The target is the transcriptional regulator MraZ from Hyphomonadaceae.

Target sequence: MFLSTIEGSIDARGRVLVPNSFRAALEGASKFFLYPIAEGGGCLEGGGTQLMDGYRKIFSNLHPNDVHRRANVMAIFSNGSEVSMDQAGRANLPAALLAEAGIEKELLFVGAMDRFQIWNPDRFADYRKQMAEHAANNPDALAVPFYQSLGNSGQGGQS

Starting minibinder sequence: MLNKDESEQEFFRLASELEEELAEEGIDLYEEYDFDKAGGFIFRNREDIEEFMKEIKRKVKKRAQ

Predicted structure:
């Protein structure tokens, strides 16, 4: 499982060092998958074969001509890359992906349970602030919509 | 205190900075020093990594002369 936010950087040779804990979460694989996403103004998302197998299973349950299926296959598989790590865990990130994410020198590795993300630090700071404001303004968001959708006061819906 | 991930990332970042600095002086850091054979150092804080890099810089500049 990918956890925590870890500061990282690109070296003079265009490489990053994948965090040790993220390499451990990749279970000894020498490769991972990386694709761009629009979240927070653009970042990179990736993971191991378990993540990609999950996408294959989800998409195989949709009709091949389903527009949502076709769009997600493009975003993840067509626009993505397989990235190799050396023995020390260093990896060259594709320049096109770095450009889409606005990553030049400094970056953040962000754990997201079954996957991880790589962010421009300024974009992530803005994104995290936005998410924190949302959570603070909606402290019971998951519980409140669930009770309202049931339309049932038997779960202690009155004050 | 730096955990293992933080220590490795700071070491990587500072080594990259040293490489860029020395390249401006015409010195190839990795030709003069083998970080891969330096062993897996885990530093407790950023200051210790900085002191290590200063020592490497001194050694590499001396050898390059």
């Amino acid at each position: 499982m990918f956890l925590s936010t870890i500061e990282g950087s690109i070296d003079a040779r265009g490489r990053v060092l994948v965090p040790n804990s993220f390499r451990a979460a990749l279970e000894g694989a020498s490769k991972f998958f990386l694709y761009p996403i629009a979240e927070g103004g653009g970042c990179l998302e990736g993971g191991g074969t378990q993540l990609m197998d999950g996408y294959r299973k989800i998409f195989s349950n949709l009709h091949p001509n389903d527009v949502h299926r076709r769009a997600n296959v493009m975003a993840i598989f067509s626009n993505g890359s397989e990235v190799s790590m050396d023995q020390a865990g260093r990896a060259n990130l594709p320049a096109a992906l770095l450009a889409e994410a606005g990553i030049e020198k400094e970056l953040l590795f962000v754990g997201a349970m079954d996957r991880f993300q790589i962010w421009n630090p300024d974009r992530f700071a803005d994104y995290r602030k936005q998410m924190a404001e949302h959570a603070a303004n909606n402290p019971d968001a998951l519980a409140v919509p669930f009770y309202q959708s049931l339309g049932n006061s038997g779960q202690g819906g009155q004050s | 205190m730096l955990n293992k991930d933080e220590s490795e990332q700071e070491f990587f970042r500072l080594a990259s900075e040293l490489e860029e600095e020395l390249a401006e002086e015409g010195i190839d850091l990795y030709e003069e020093y083998d970080f891969d054979k330096a062993g897996g150092f885990i530093f407790r804080n950023r200051e210790d990594i900085e002191e290590f890099m200063k020592e490497i810089k001194r050694k590499v500049k001396k050898r390059a002369q």

All structures and outcomes here are model predictions, and none has been checked by experiment.

Does Q9Y affect how the binder binds the target? It seems to: predicted binding weakens sharply. Gln9, in the binder's first helix, packs against target Glu7 and Leu17 and hydrogen-bonds to the Leu17 backbone. With tyrosine, the model cannot place the binder reliably. A rigid ring probably cannot reproduce the bond made by glutamine's flexible amide, and the starting design remains the running best.

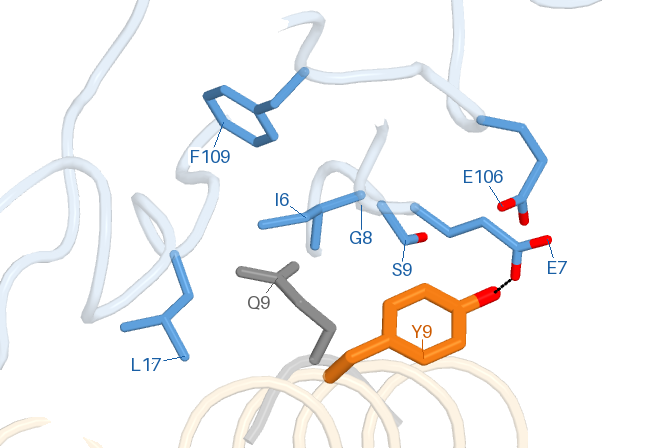
Q9Y near target Glu7 and Leu17, with the old side chain in gray, the new one in orange and target residues in blue. These views use one predicted model apiece and draw its polar contacts as dashes; the text counts only contacts that most of the models share.

What is the expected effect of E20H on binding? Essentially none. Glu20, further along the same helix, rests against target Ala12 and forms a salt bridge with target Lys105, while histidine makes no lasting contact. That salt bridge apparently contributes little, and the mutation is not carried forward.

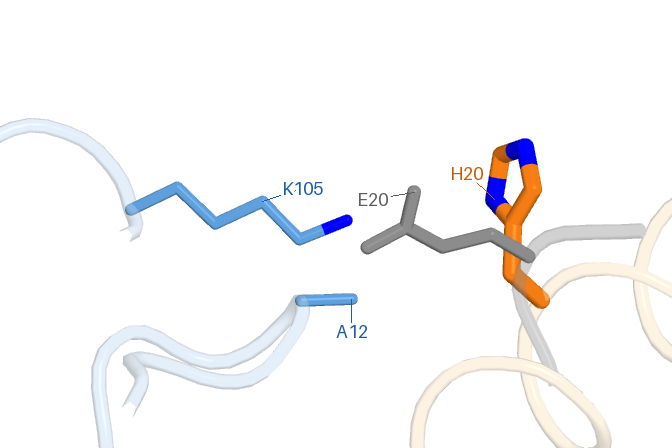
E20H with target Ala12 and Lys105.

Does D5L/F12A/E20F compromise recognition of the target? Yes, predicted recognition suffers badly, and no dependable pose emerges. In the running best, binder Asp5 touches target Ile6 and hydrogen-bonds to Ser21 and to the backbone of Asn20 and Ser21. Binder Phe12 lies against target Asp11, Arg15, Val16, Leu17 and Arg90. Leucine cannot make those bonds and alanine cannot cover that surface, but with Glu20 also changed, the blame cannot be divided.

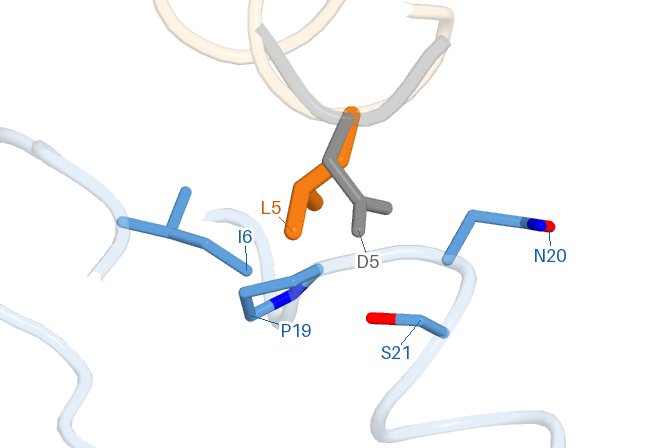
D5L laid onto the earlier design's pose, near target Ile6, Asn20 and Ser21.

What consequence does Q9H/S16H/D36Y have for binding? Predicted binding becomes much weaker, and the binder's placement is uncertain. Besides Gln9, this round replaces binder Ser16, which touches target Asp11 and hydrogen-bonds to the Ala12 backbone, and Asp36, which reaches from the binder's second helix to pair with target Arg90. Rings in place of these polar groups could disturb any of the sites.

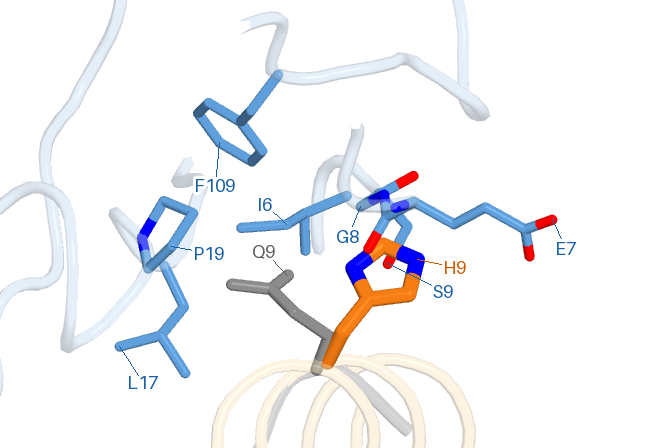
Q9H laid onto the earlier design's pose, near target Glu7 and Leu17.

What is the call on F12V: keep, cut or indifferent? Cut; predicted binding worsens greatly, with no trustworthy pose. This round isolates binder Phe12. Valine is also hydrophobic, but it is short, branched and less suited to a helix. It probably cannot span the patch that the flat ring covers, from target Leu17 to the side chains of Arg15 and Arg90.

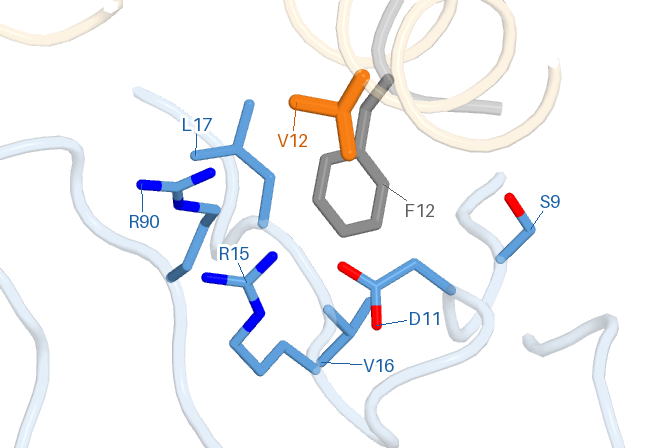
F12V among target Asp11, Arg15, Val16, Leu17 and Arg90.

How would F12M/R13Q/E19N change the binder's engagement with the target? It greatly weakens modelled engagement, leaving the pose unresolved. In the running best, binder Arg13 leans on target Ser9, and binder Glu19 only grazes target Ala12 and Arg13. Methionine is longer than valine but still lacks a flat aromatic face. Loss of the Phe12 ring is a plausible cause, though the other mutations may contribute.

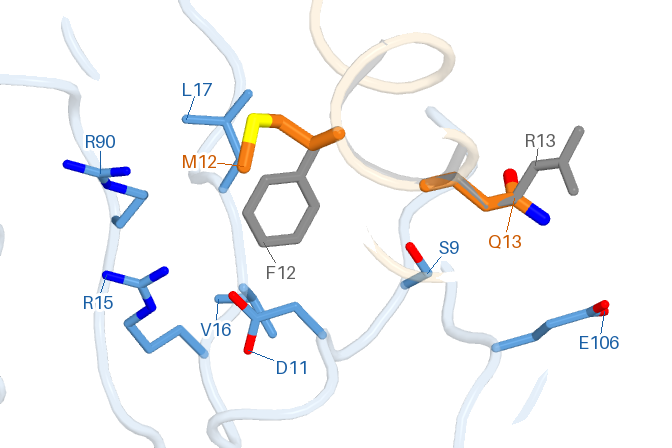
F12M and R13Q laid onto the earlier design's pose, near target Ser9, Arg15, Leu17 and Arg90.

Does D5S affect how the binder binds? It seems to: predicted binding falls steeply, and the model finds no convincing arrangement. Serine can hydrogen-bond, but it is shorter than aspartate and uncharged. Target Asn20 and Ser21 lie at the start of a helix, where exposed backbone NH groups typically favor a carboxylate. Polarity alone appears insufficient here.

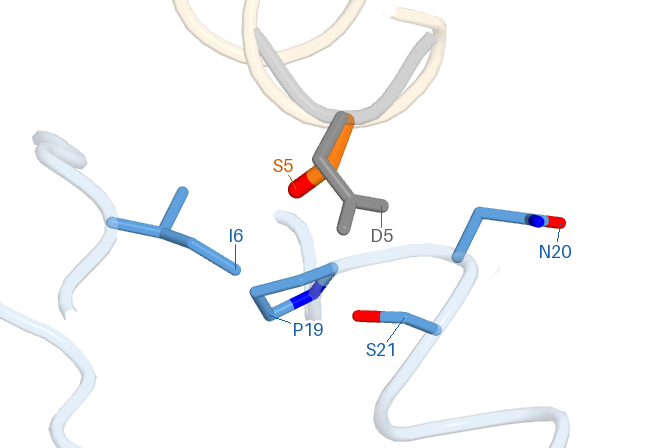
D5S laid onto the earlier design's pose, near target Ile6, Asn20 and Ser21.

What effect should we expect from E8Q? Binding is expected to stay about the same. Binder Glu8 forms a salt bridge with target Arg23, whereas neutral glutamine merely brushes target Leu17 and Asn20. This charge pair seems dispensable, perhaps because water competes for it. The running best stays unchanged.

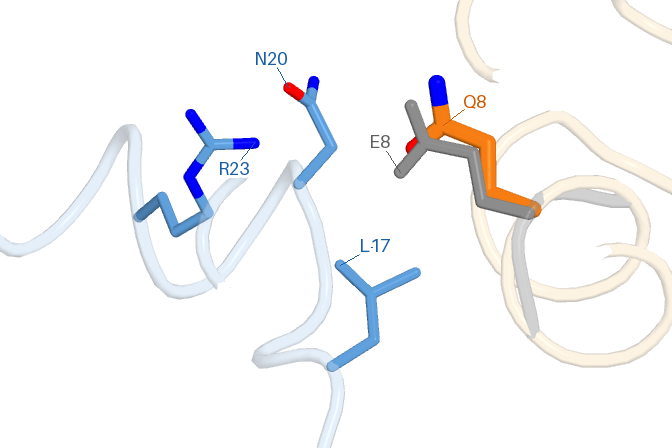
E8Q with target Leu17, Asn20 and Arg23.

Does E19D compromise recognition? No, predicted recognition improves greatly. Where glutamate only skimmed target Ala12 and Arg13, aspartate forms a salt bridge with that arginine. Elsewhere on the first helix, the binder's own Arg13 gains a salt bridge with target Glu106. The charge is unchanged, so the shorter side chain probably positions the carboxylate better. This design becomes the running best.

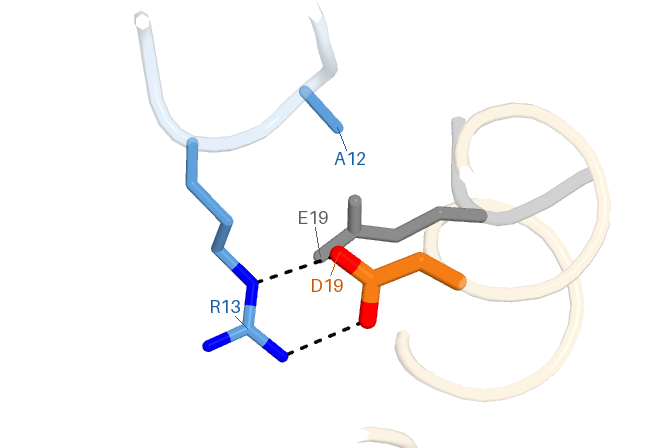
E19D with target Ala12 and Arg13.

What consequence does K4Y/Q9Y/Y30D have? Binding is predicted to become much weaker. Binder Tyr4 rests on target Asn20, as lysine did. Tyr9 gives up Leu17 and its backbone bond, instead touching target Glu7 and Gly8 and hydrogen-bonding to Ser9. In a binder loop, Asp30 replaces tyrosine's glancing contacts with salt bridges to target Arg13 and Arg15.

Binder Glu8 and Phe35 gain some packing, but the Glu106 salt bridge disappears, as do the contacts of Phe12 with target Arg15 and Ser16 with target Asp11. The new interactions apparently cannot make up for a disturbed first helix.

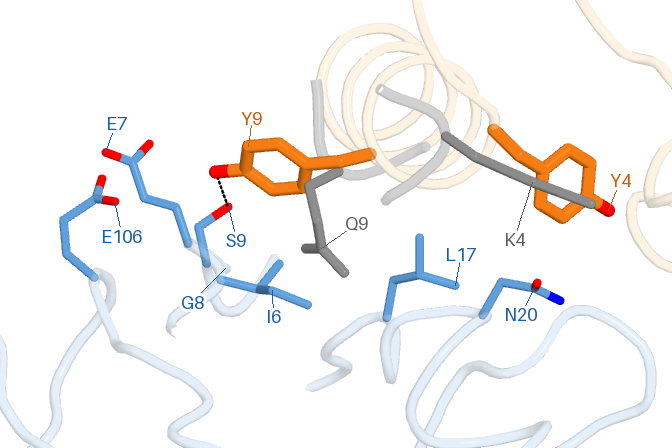
Q9Y and K4Y near target Glu7, Gly8, Ser9, Leu17 and Asn20.

Keep, cut or indifferent for Q9N/D28Y/Y30F? Cut; predicted binding is far worse, and the complex has no reliable pose. Asparagine retains the amide of Gln9 but may be too short to reach the backbone of target Leu17. In the binder's loop, D28Y removes the charge that pairs with target Arg13, and Y30F removes a hydroxyl. Their separate costs are unknown.

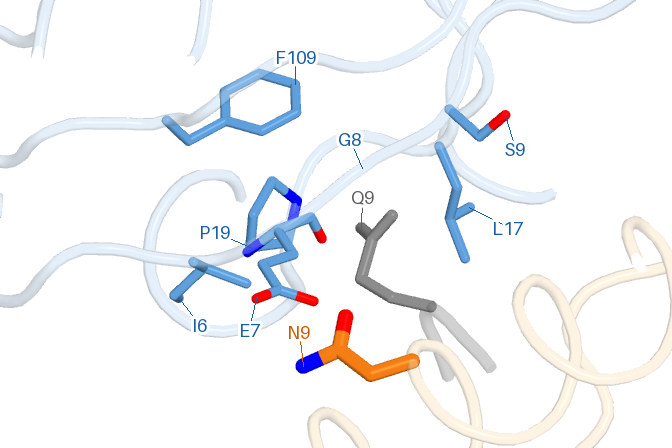
Q9N near target Glu7, Gly8 and Leu17.

How would E8K/Q9R/D28E change engagement? It weakens predicted engagement severely, with no settled placement. Binder Lys8 would bring a positive charge toward target Arg23, Arg9 replaces the amide that bonds to target Leu17, and Glu28 lengthens an acid already paired with target Arg13. Neutralizing position 8 was tolerated, but this combination cannot tell us whether reversing its charge is.

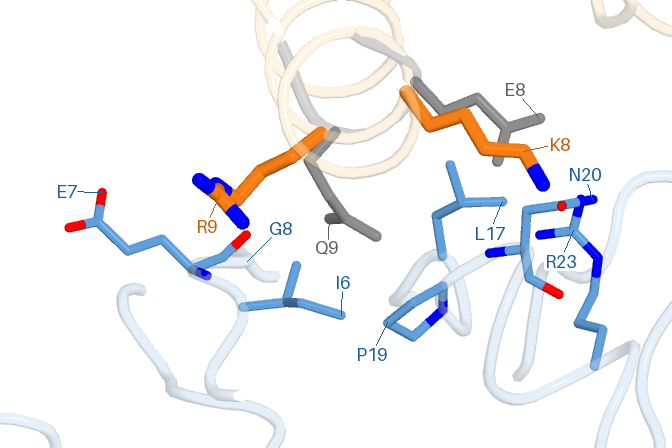
Q9R and E8K laid onto the earlier design's pose, near target Leu17, Asn20 and Arg23.

Does D5N/S16L/D19Y affect binding? It seems to: modelled binding drops heavily, and the pose becomes unreliable. Asparagine keeps the size of Asp5 but loses its charge beside target Asn20 and Ser21. Leucine lacks the Ser16 hydroxyl near the target's Ala12 backbone, and tyrosine cannot form the Asp19 salt bridge with target Arg13. Any of these losses could matter.

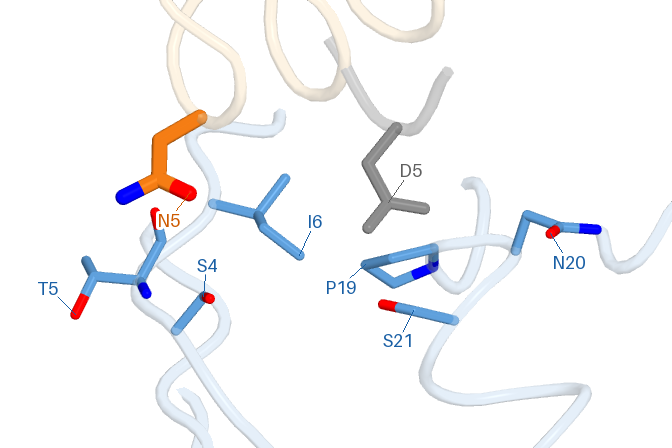
D5N laid onto the earlier design's pose, near target Ile6, Asn20 and Ser21.

What is the expected effect of D5E/D19E/D36F? It is expected to diminish binding greatly, and the model cannot settle on a complex. D19E undoes the earlier gain, and D36F removes the acid facing target Arg90. Glu5 keeps its charge but may overshoot target Asn20 and Ser21. A need for both the right charge and the right length would fit all the position 5 variants, though only serine was tried alone.

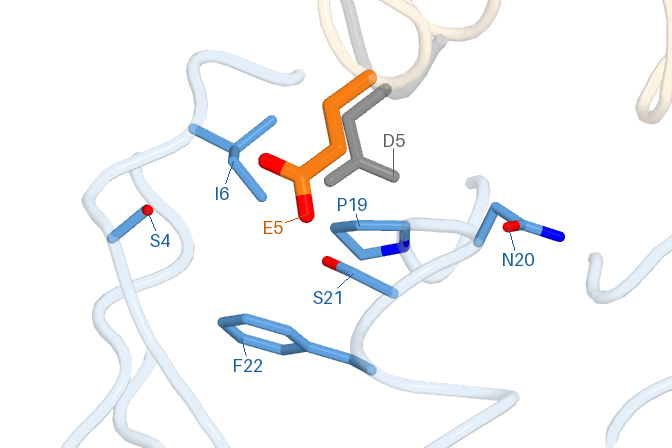
D5E laid onto the earlier design's pose, near target Ile6, Asn20 and Ser21.

Does R13K/A23M/F35L compromise recognition? No, predicted recognition improves. Binder Lys13 preserves the salt bridge with target Glu106. Met23, on the first helix, reaches target Ala12, where alanine had no stable contact. Leu35, on the second helix, gives up phenylalanine's faint touch on target Arg90. The added methionine packing is a plausible source of the gain, but no variant isolates it. All three mutations enter the running best.

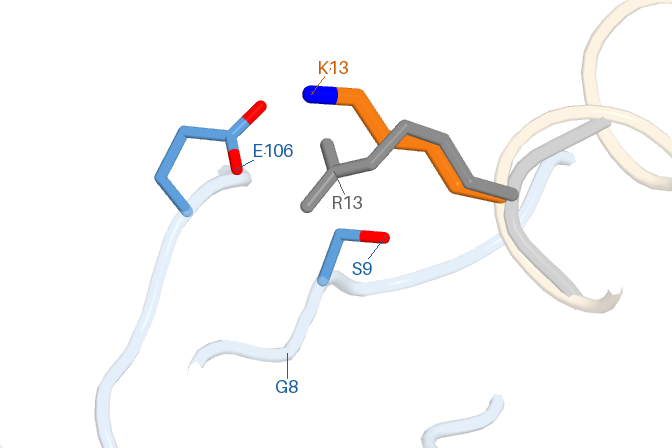
R13K with target Gly8, Ser9 and Glu106.

What consequence does Q9Y/Y30D/R58E have? Predicted binding becomes far weaker. Binder Tyr9 again trades the Leu17 backbone bond for packing on target Glu7 and Gly8. Asp30 pairs with target Arg13 and Arg15 but loses tyrosine's packing on Arg90. Position 58, in the third helix, makes no persistent contact either way.

The binder also loses Asp5's packing on target Ile6, Ser16's on Asp11, and the Glu106 salt bridge, while its Asp36 comes near the like-charged target Asp86. These scattered changes suggest a shift in how it sits.

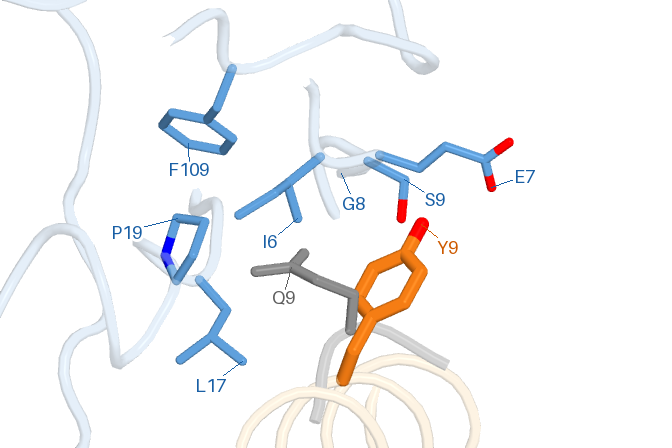
Q9Y near target Glu7, Gly8 and Leu17.

What is the call on Q9F/K13R/S16G? Cut; predicted binding worsens sharply, without a credible pose. Arginine at binder position 13 has already paired with target Glu106, so it is the least likely cause. Phenylalanine and glycine remove the side-chain groups that can hydrogen-bond to the backbone of target Leu17 and Ala12, and glycine may also loosen the helix.

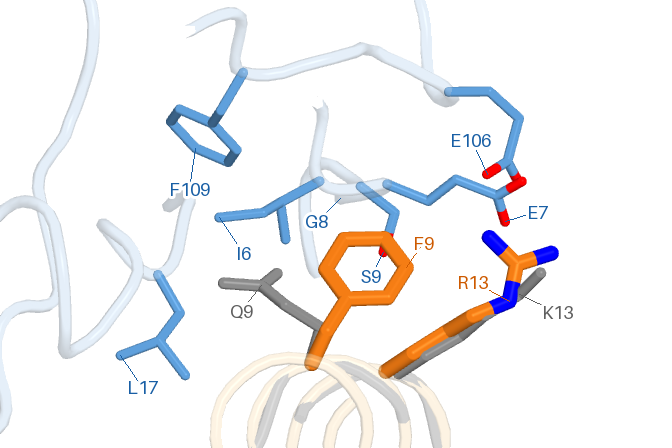
Q9F and K13R laid onto the earlier design's pose, near target Glu7, Leu17 and Glu106.

How would Y30D alone change engagement? It weakens predicted engagement, though less than the combinations containing it did. Binder Tyr30 packs against target Arg13 and Arg90. Aspartate keeps touching Arg13 and forms salt bridges with it and Arg15, and binder Met23 also reaches target Arg13. The added contacts do not explain the decline. Perhaps the ring's packing against arginine is worth more than charge pairs that must displace water.

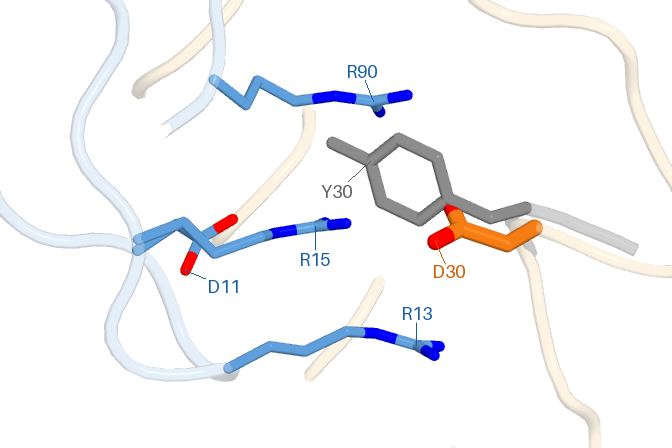
Y30D among target Asp11, Arg13, Arg15 and Arg90.

Does Q9Y/I42V/K59E affect binding? It seems to: predicted binding weakens greatly. Binder positions 42, in a loop, and 59, in the third helix, have no lasting target contact before or after. Tyr9 once more leaves target Leu17 for Glu7 and Gly8. Met23 gains contact with target Arg13, but Asp5 slips off Ile6, Phe12 leaves Arg15, and Lys13 loses Glu106. Given its effect alone, Q9Y is the likeliest cause.

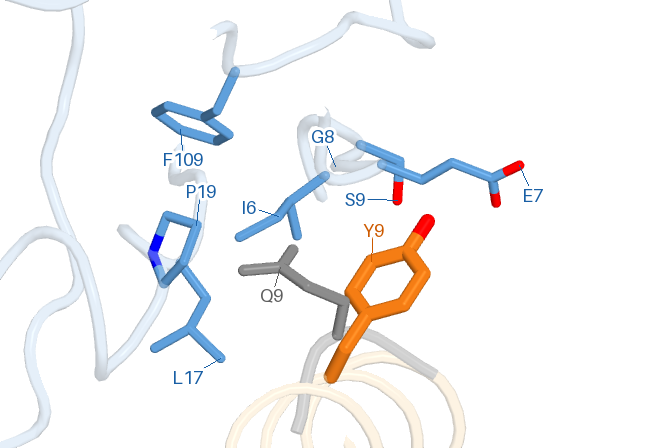
Q9Y beside target Ile6, Glu7, Gly8 and Leu17.

The best design overall carries R13K/E19D/A23M/F35L. It has a confidently modelled interface and is predicted to bind far better than the starting design.

Final sequence: MLNKDESEQEFFKLASELDEELMEEGIDLYEEYDLDKAGGFIFRNREDIEEFMKEIKRKVKKRAQ

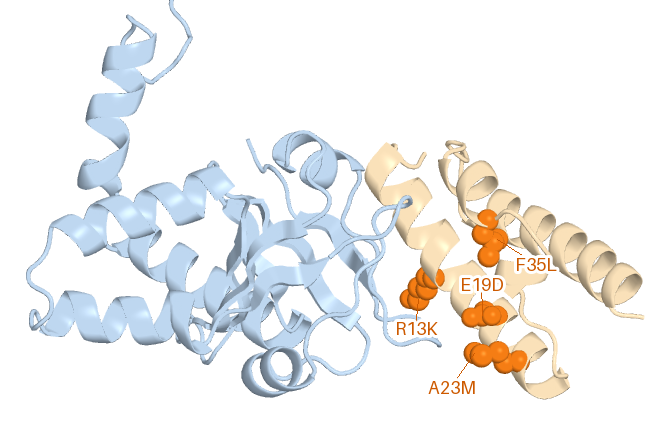
The whole final complex, with the target in pale blue, the binder in pale orange and side chains that differ from the start as orange spheres.

For this target, the predictions favor a binder whose first helix holds three anchors: Asp5 at the backbone of target Asn20 and Ser21, Gln9 at the backbone of Leu17, and the Phe12 ring across Asp11, Arg15, Val16, Leu17 and Arg90. Every design that replaced one of these fared far worse. At binder position 19, the predictions prefer aspartate to glutamate for pairing with target Arg13, and at position 30 they prefer tyrosine to aspartate.

The favored design also has a positive side chain at position 13 facing target Glu106, Met23 and a small polar Ser16 at target Ala12, and Asp28 and Asp36 facing target Arg13 and Arg90, although these positions were only changed in combinations. Binder positions 8 and 20 can lose their salt bridges at little predicted cost. The predictions argue against shrinking the Phe12 ring, changing the reach or chemistry of Asp5 and Gln9, and trading aromatic packing for charge simply because arginines are nearby.